Redesigning a nanobody against ExbD

The starting design is a 125-residue nanobody that sits across an exposed strand and a neighbouring helix of the biopolymer transporter ExbD from Actinomycetota. The target sequence may cover just one domain.

Target: MPERYDLRAMQYGPDPMMFFEDTFNRISAELNPGQEATVVVNPEKMNEPVAQIANLAEASGLSVIMVRETASDEAVIEVKKRAA

Starting nanobody: EVQLQASGGGFVQPGGSLRLSCAASGYKVYFPTVGWFRQAPGKEREFVSAIRNGIGTTTYYADSVKGRFTISRDNSKNTVYLQMNSLRAEDTATYYCAPLRNPERPRYIGDYGYWGQGTQVTVSS

This is the structural model for those sequences.
Amino acid sequence: MPERYDLRAMQYGPDPMMFFEDTFNRISAELNPGQEATVVVNPEKMNEPVAQIANLAEASGLSVIMVRETASDEAVIEVKKRAA
Amino acid sequence: EVQLQASGGGFVQPGGSLRLSCAASGYKVYFPTVGWFRQAPGKEREFVSAIRNGIGTTTYYADSVKGRFTISRDNSKNTVYLQMNSLRAEDTATYYCAPLRNPERPRYIGDYGYWGQGTQVTVSS
Repeated sequence: MPERYDLRAMQYGPDPMMFFEDTFNRISAELNPGQEATVVVNPEKMNEPVAQIANLAEASGLSVIMVRETASDEAVIEVKKRAA
Repeated sequence: EVQLQASGGGFVQPGGSLRLSCAASGYKVYFPTVGWFRQAPGKEREFVSAIRNGIGTTTYYADSVKGRFTISRDNSKNTVYLQMNSLRAEDTATYYCAPLRNPERPRYIGDYGYWGQGTQVTVSS
């Protein structure tokens, strides 16, 4: 069953890349191998393209399945935790 | 519903070239891993090539096309390309592209989804 992480209301801080690196590490630690998750972000709170942010998940053992930008303030990132 | 659509097929003589394109039917969707498959009449759909954007960019090729086909991606157009050079009669097939849902097996057709329509490539004298 996919988990959902809605990060739109959070403060990304002065360095969104660092915030998301840390956040994807935490998400990865909570998931079981093979488990999917949906991560929702607000692109208006960062200058980086959503695809670049999503790619940070790859270093945390989460493979990105899809990125969908549904509104100016909403993007959905689907990830899957790699098998051990 | 999002599908990846293949286009750019055609009729070409042996030794010729074609470039296929793969684009999402919906807007503002990005799939980090996209694969090309082909199916000749009476045969099973087989793996041709894949491109994966992860920590870096990784490309995969079936042995039968390695050195002749090149997969690439243009992020500004959200489009994946398959450049096919030195085409042979055996490359005649319908070509399909699809996103990978299980990133650990880029060559395994069973882990691809969101199939769209294919594009016909015919190599004949």

All structures and outcomes here are computed from models of the interface, not measured. Numbering runs sequentially along each chain, with no antibody scheme. Residues belong to the nanobody unless marked as the target's.

CDR1 lies along the strand, where K28 and Y30 make backbone hydrogen bonds with target E69 and V67. CDR2 faces the helix around target N55 and E58, while CDR3 reaches target S63 and the tail at A83. Each round starts from the best design so far and is compared with it.

Round 1 combines V29→S, I55→R and P103→A, whose original side chains rest on target M66, E58 and S63 respectively. Computed binding goes down sharply, and the model cannot place the variant reliably. Losing nonpolar contact in all three loops may be too much, though no single replacement can be blamed.

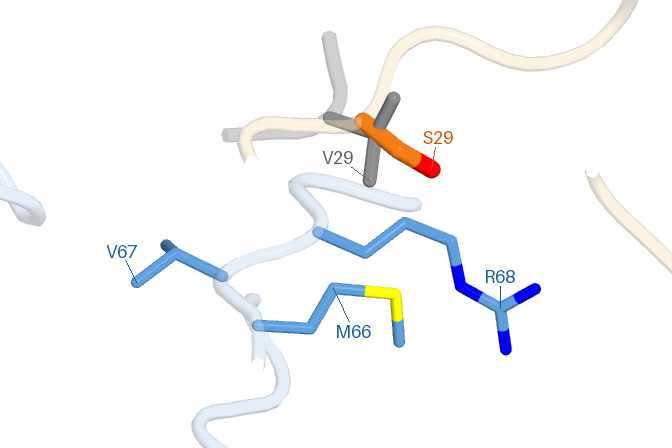
V29→S near target M66, V67 and R68, with the old side chain gray, the new one orange and target residues blue. Here and below, any dashes link polar atoms that lie close in one sampled model; the text follows the consensus of the predictions, so the two can differ.

Round 2 tries K28→E, P32→I and I55→R. K28 pairs with target E69, P32 lies against target V64, and I55 meets target E58. The variant scores far below the start, with no dependable predicted pose. Glutamate beside target E69 could be repelled, and removing proline could loosen CDR1. Arginine might seem a natural partner for target E58, but it does not rescue this set.

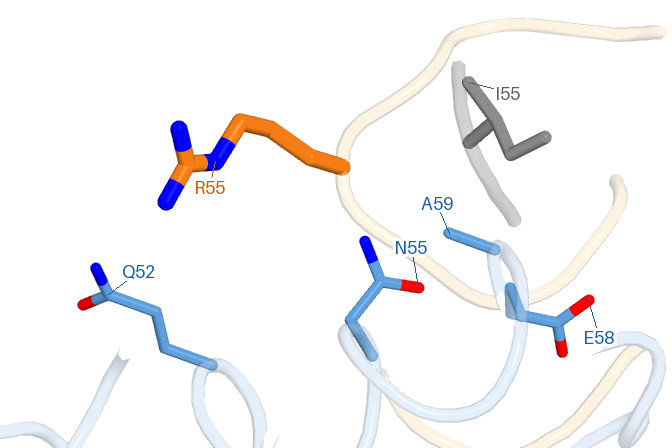
I55→R laid onto the earlier design's pose, near target N55, E58 and A59.

Round 3 changes CDR1 with V29→A, Y30→S and F31→I. V29 and F31 both touch target M66, and Y30 covers target A51 and V67. By the model, this variant is much less likely to bind, and its position is uncertain. All three side chains shrink, probably removing nonpolar surface that supports the backbone pairing.

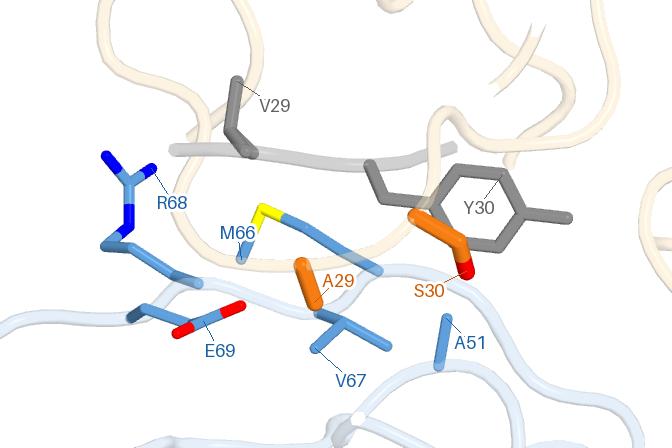
Y30→S and V29→A laid onto the earlier design's pose, near target A51, M66 and V67.

In round 4 the replacements are P32→V, N53→S and E104→D. P32 contacts target V64, N53 grazes target N55 and E58, and E104 hydrogen-bonds to the backbone of target A83. The set is predicted to impair binding severely. With no trustworthy pose to inspect, a more flexible CDR1 and the shorter reach of aspartate are only possible explanations.

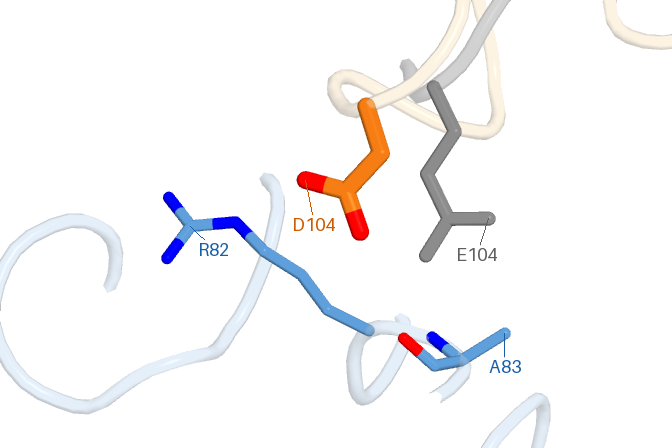
E104→D near target R82 and A83.

Round 5 brings together P103→A, E104→D and Y108→S. The first two positions engage target S63 and A83, while Y108 has no stable contact. The variant comes out behind in the prediction. A103 only brushes target S63 and I65, D104 lies against target R82 without the bond to A83, and S108 stays clear. Shorter side chains seem to weaken CDR3's hold.

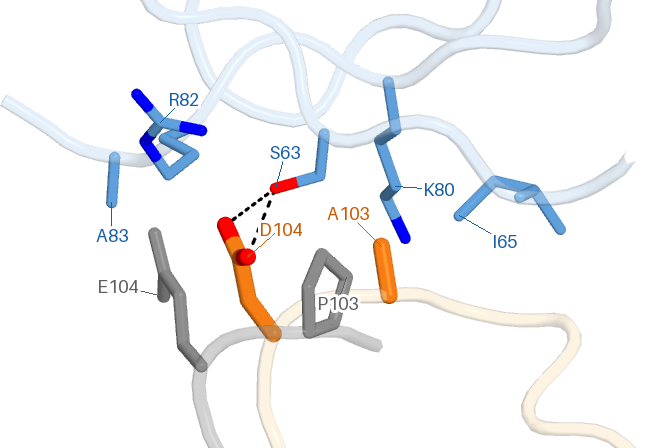
E104→D and P103→A near target S63, I65, R82 and A83.

Round 6 tests F31→Y, G54→W and N102→V. F31 sits on target M66, the G54 backbone hydrogen-bonds to target N55, and N102 skims target K80. Computed binding drops a long way, and no convincing pose emerges. Tryptophan may crowd the helix, or the added hydroxyl may suit the nonpolar patch poorly; these effects cannot be separated.

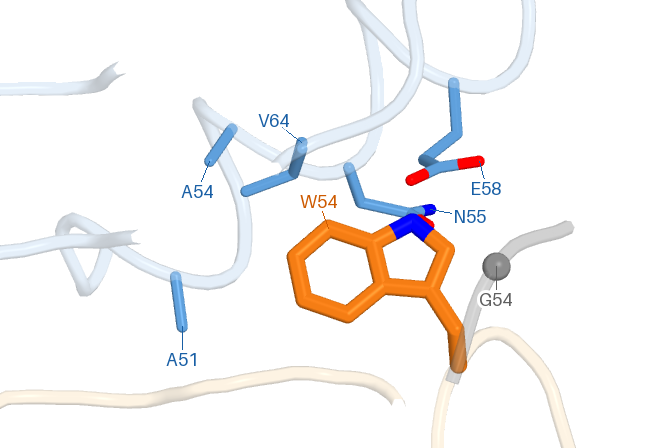
G54→W near target A54, N55, E58 and V64.

Round 7 makes one replacement, R101→N, at a CDR3 arginine loosely touching target E36, I65 and E78. It is predicted to impair binding. Asparagine makes only faint contact with target I65 and K80. A long, positive side chain probably suits the two target glutamates, even without a firm salt bridge.

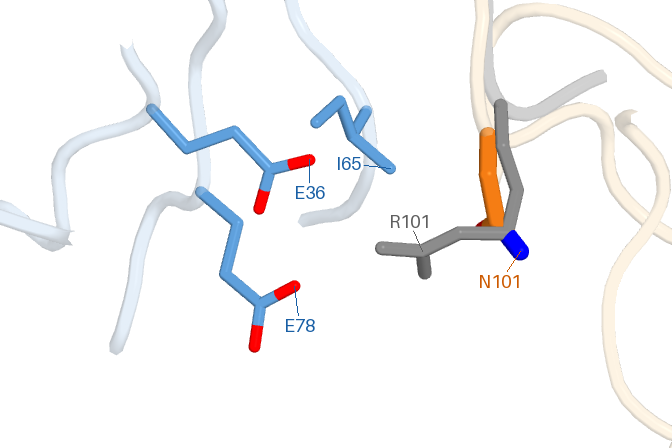
R101→N near target E36, I65 and E78.

Round 8 is I55→L alone, where isoleucine rests against target E58. Computed binding goes up, making this the best design so far. Leucine keeps that contact and also reaches target A59. The two side chains are equal in size, but leucine branches farther from the backbone, which likely fits the helix surface better.

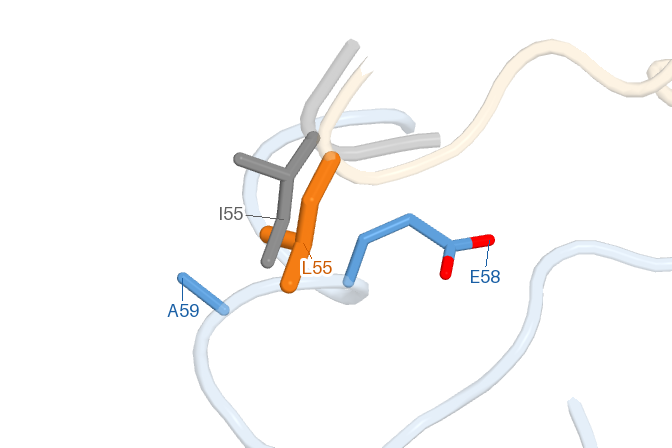
I55→L near target E58 and A59.

Round 9 applies V29→T, R52→Y and L55→G. V29 touches target M66, and L55 covers target E58 and A59. R52 forms a salt bridge with target E58 and a hydrogen bond to target S63, though it lies near the like-charged target R82. The variant falls far behind in the prediction. T29 keeps its contact, but Y52 and G55 hardly meet the helix, and G54 loses its bond to target N55. The damage therefore seems concentrated in CDR2.

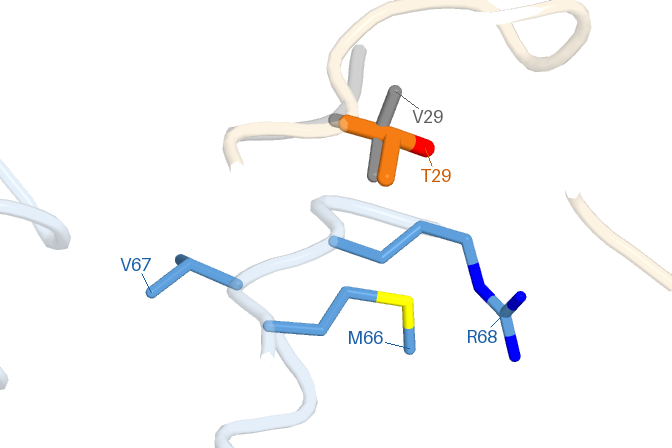
V29→T near target M66, V67 and R68.

Round 10 joins R52→Y with N53→S and E104→D, changing the salt bridge to target E58, a light helix contact and the bond to target A83. The model rates binding as much less likely. Y52 now leans on and hydrogen-bonds to target E58, and L55 gains target N55, but S53 and D104 hold no lasting contact. A neutral hydrogen bond may be a poor substitute for the charge pair, especially with the tail released.

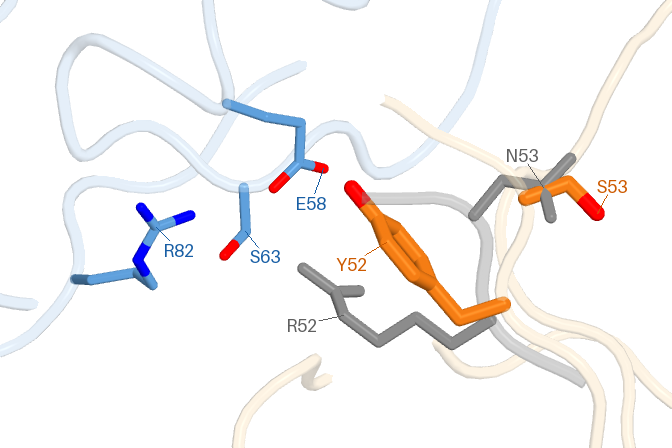
R52→Y and N53→S near target E58, S63 and R82.

Round 11 uses F31→M, P32→A and R52→K. F31 contacts target M66, P32 now spans target V64 and I65, and R52 bonds to target E58 and S63. Predicted binding is far weaker, without a reliable pose. Although lysine preserves the charge, the set gives up two rigid rings and arginine's broad hydrogen-bonding group, any of which could matter.

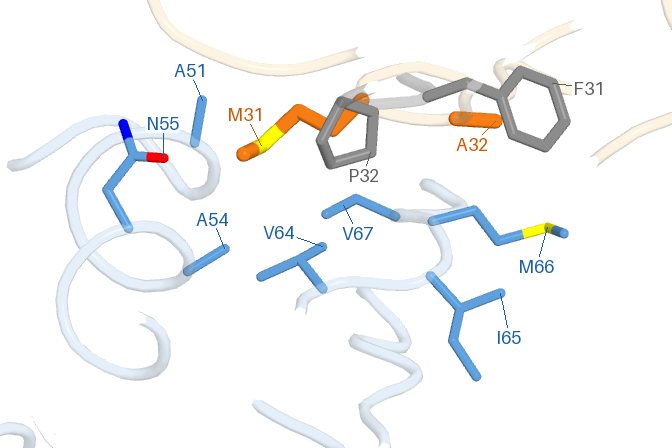
F31→M and P32→A near target V64, I65 and M66.

Round 12 combines Y30→F, N53→S and L100→A. Y30 lies on target A51 and V67, N53 grazes the helix, and L100 just reaches target I65. The variant comes out ahead in the prediction, and all three replacements carry forward. F30 retains the backbone bond to target V67 but packs less, while S53 and A100 remain marginal. Elsewhere, N102 settles on target K80 and E104 on target R82, and G54 loses its bond to target N55. CDR3 may be seating better, but no one replacement can take the credit.

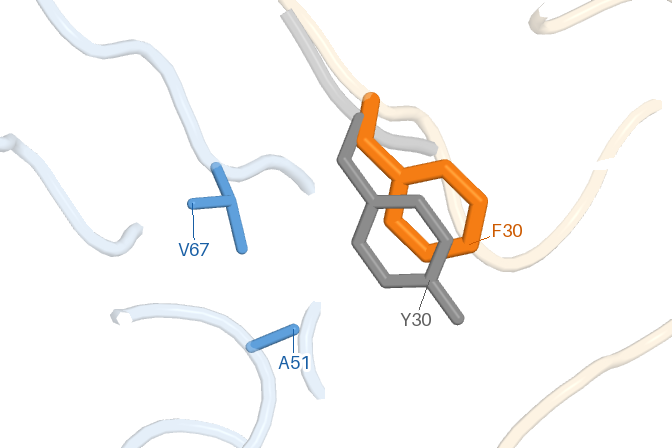
Y30→F near target A51 and V67.

Round 13 tries P32→G, R52→P and E104→Q. P32 covers target V64 and I65, R52 in this design hydrogen-bonds to target S63, and E104 engages target R82 and A83. The variant scores far below the best design so far, and its modelled placement is unreliable. Moving glycine and proline into these loops could reshape both, while glutamine removes the charge facing target R82.

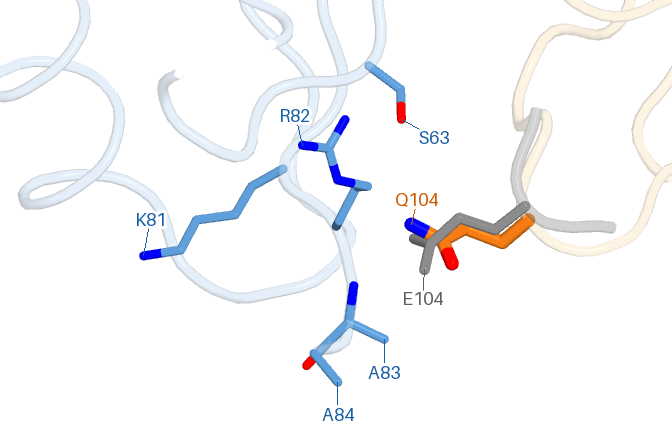
E104→Q laid onto the earlier design's pose, near target R82 and A83.

Round 14 isolates G54→I, at a glycine now only brushing target N55 and E58. Computed binding is essentially unchanged, so glycine stays. Isoleucine fits against target A54, E58 and V64, L55 reaches target N55, and R52 regains its salt bridge to target E58 while leaving target R82. However, R52 lets go of target S63 and P32 of target I65, so gains and losses may cancel.

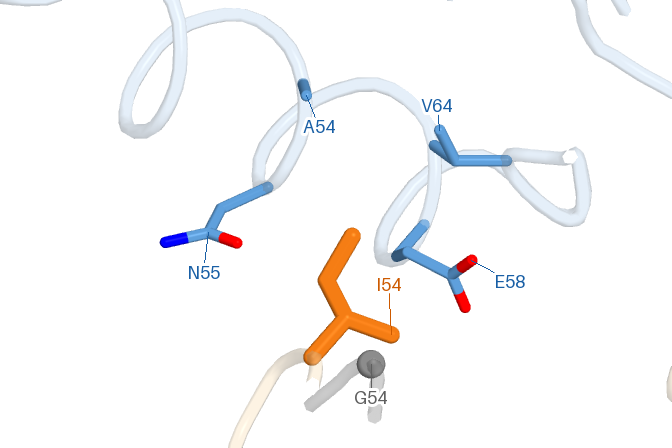
G54→I near target A54, N55, E58 and V64.

Round 15 is Y108→S alone, at a CDR3 position with no persistent target contact. The prediction stays level, and the replacement is not kept. Serine makes no steady contact either, which suggests that the decline in round 5 came from positions 103 and 104.

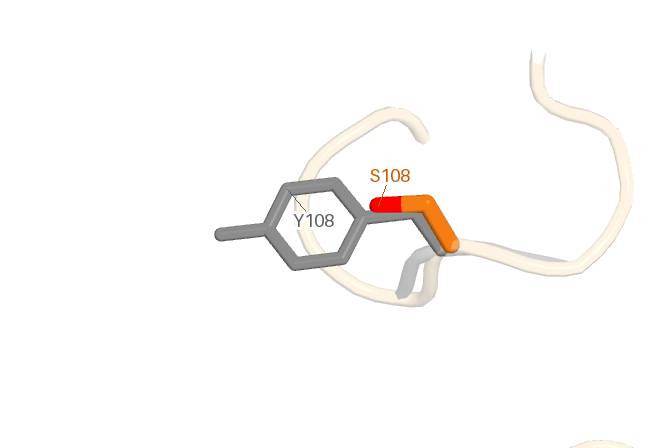
Y108→S, with no target residue close enough to draw.

Round 16 makes T57→V in CDR2, where threonine has no regular partner on the target. The variant scores about the same and is set aside. The similarly shaped valine also stays off the interface. A salt bridge between E1 and target R68 disappears, apparently at little cost.

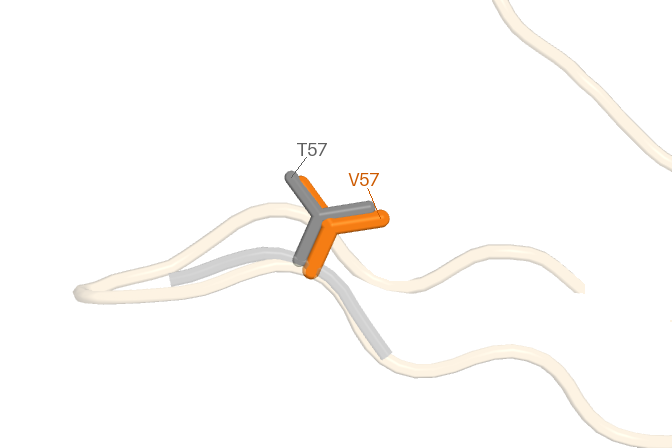
T57→V, with no target residue near enough to show.

Round 17 groups L55→A, R101→Y and P103→A. L55 rests on target E58, P103 rests on target S63, and R101 by now forms salt bridges with target E36 and E78. Computed binding falls steeply, leaving no credible pose. Losing the positive charge is a plausible cause, in line with round 7, though both alanines also remove packing surface.

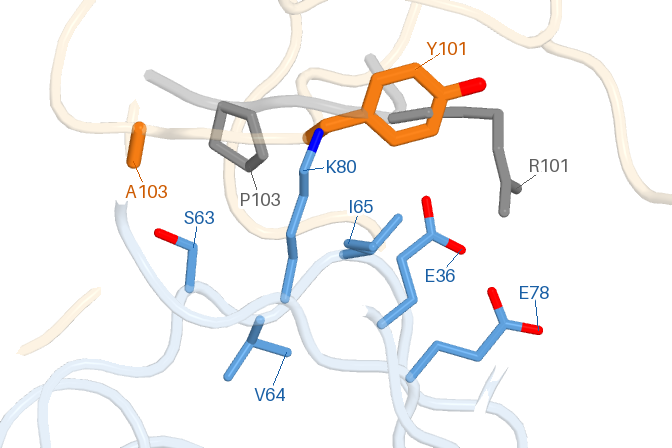
R101→Y and P103→A near target E36, S63, I65 and E78.

Round 18 combines G54→I, T57→V and D111→E. G54 lightly touches the helix, and neither T57 nor D111 has a stable target contact. The set is predicted to improve binding and is kept. I54 again nestles against target A54, E58 and V64, and L55 reaches target N55. R52 trades target S63 for a salt bridge to target E58 and a hydrogen bond to the target V64 backbone, moving away from target R82. V57 and E111 remain off the interface. The first two replacements were neutral alone and D111→E was never isolated, so the contacts do not fully explain the gain.

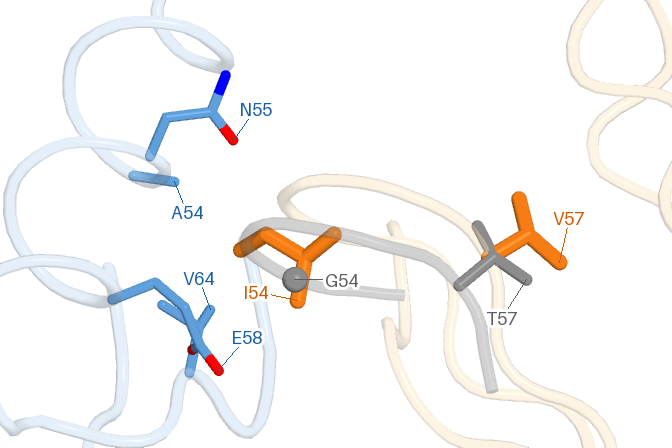
G54→I and T57→V, shown with target A54, N55, E58 and V64.

This is the best design overall, carrying Y30→F, N53→S, G54→I, I55→L, T57→V, L100→A and D111→E. Its predicted binding is far better than the start's, with a confidently modelled interface.

Final nanobody: EVQLQASGGGFVQPGGSLRLSCAASGYKVFFPTVGWFRQAPGKEREFVSAIRSILGVTTYYADSVKGRFTISRDNSKNTVYLQMNSLRAEDTATYYCAPARNPERPRYIGEYGYWGQGTQVTVSS

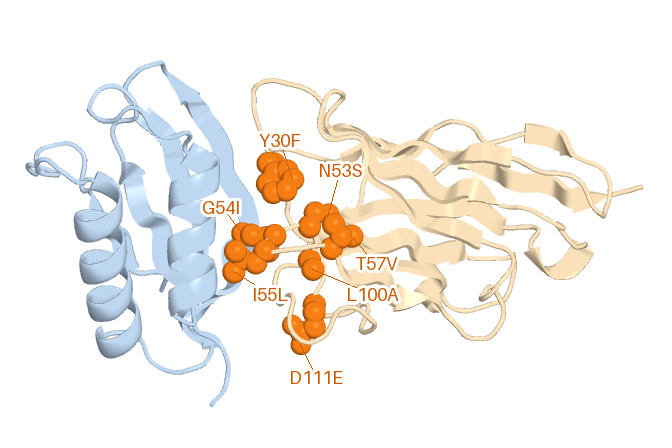
The final complex, with the target pale blue, the nanobody pale orange and side chains that differ from the start as orange spheres.

Along the target strand, the predictions favor backbone pairing from K28 and F30 to target E69 and V67, supported by nonpolar V29 and F31 on target M66 and a rigid P32 over target V64 and I65. At the helix they favor leucine at 55, accommodate isoleucine at 54, and appear to prefer arginine at 52 facing target E58. In CDR3 they favor a positive R101 beside target E36 and E78, with P103 on target S63 and a glutamate at 104 long enough to reach target R82 and A83. Positions 57 and 108 tolerate the replacements tried.

The predictions argue against neutralizing R101, shortening E104, replacing P32 or R52, stripping side chains from CDR1, or putting a tiny or charged residue at 55. Of these warnings, only the one for R101 rests on a single replacement; the others come from combinations and are less certain.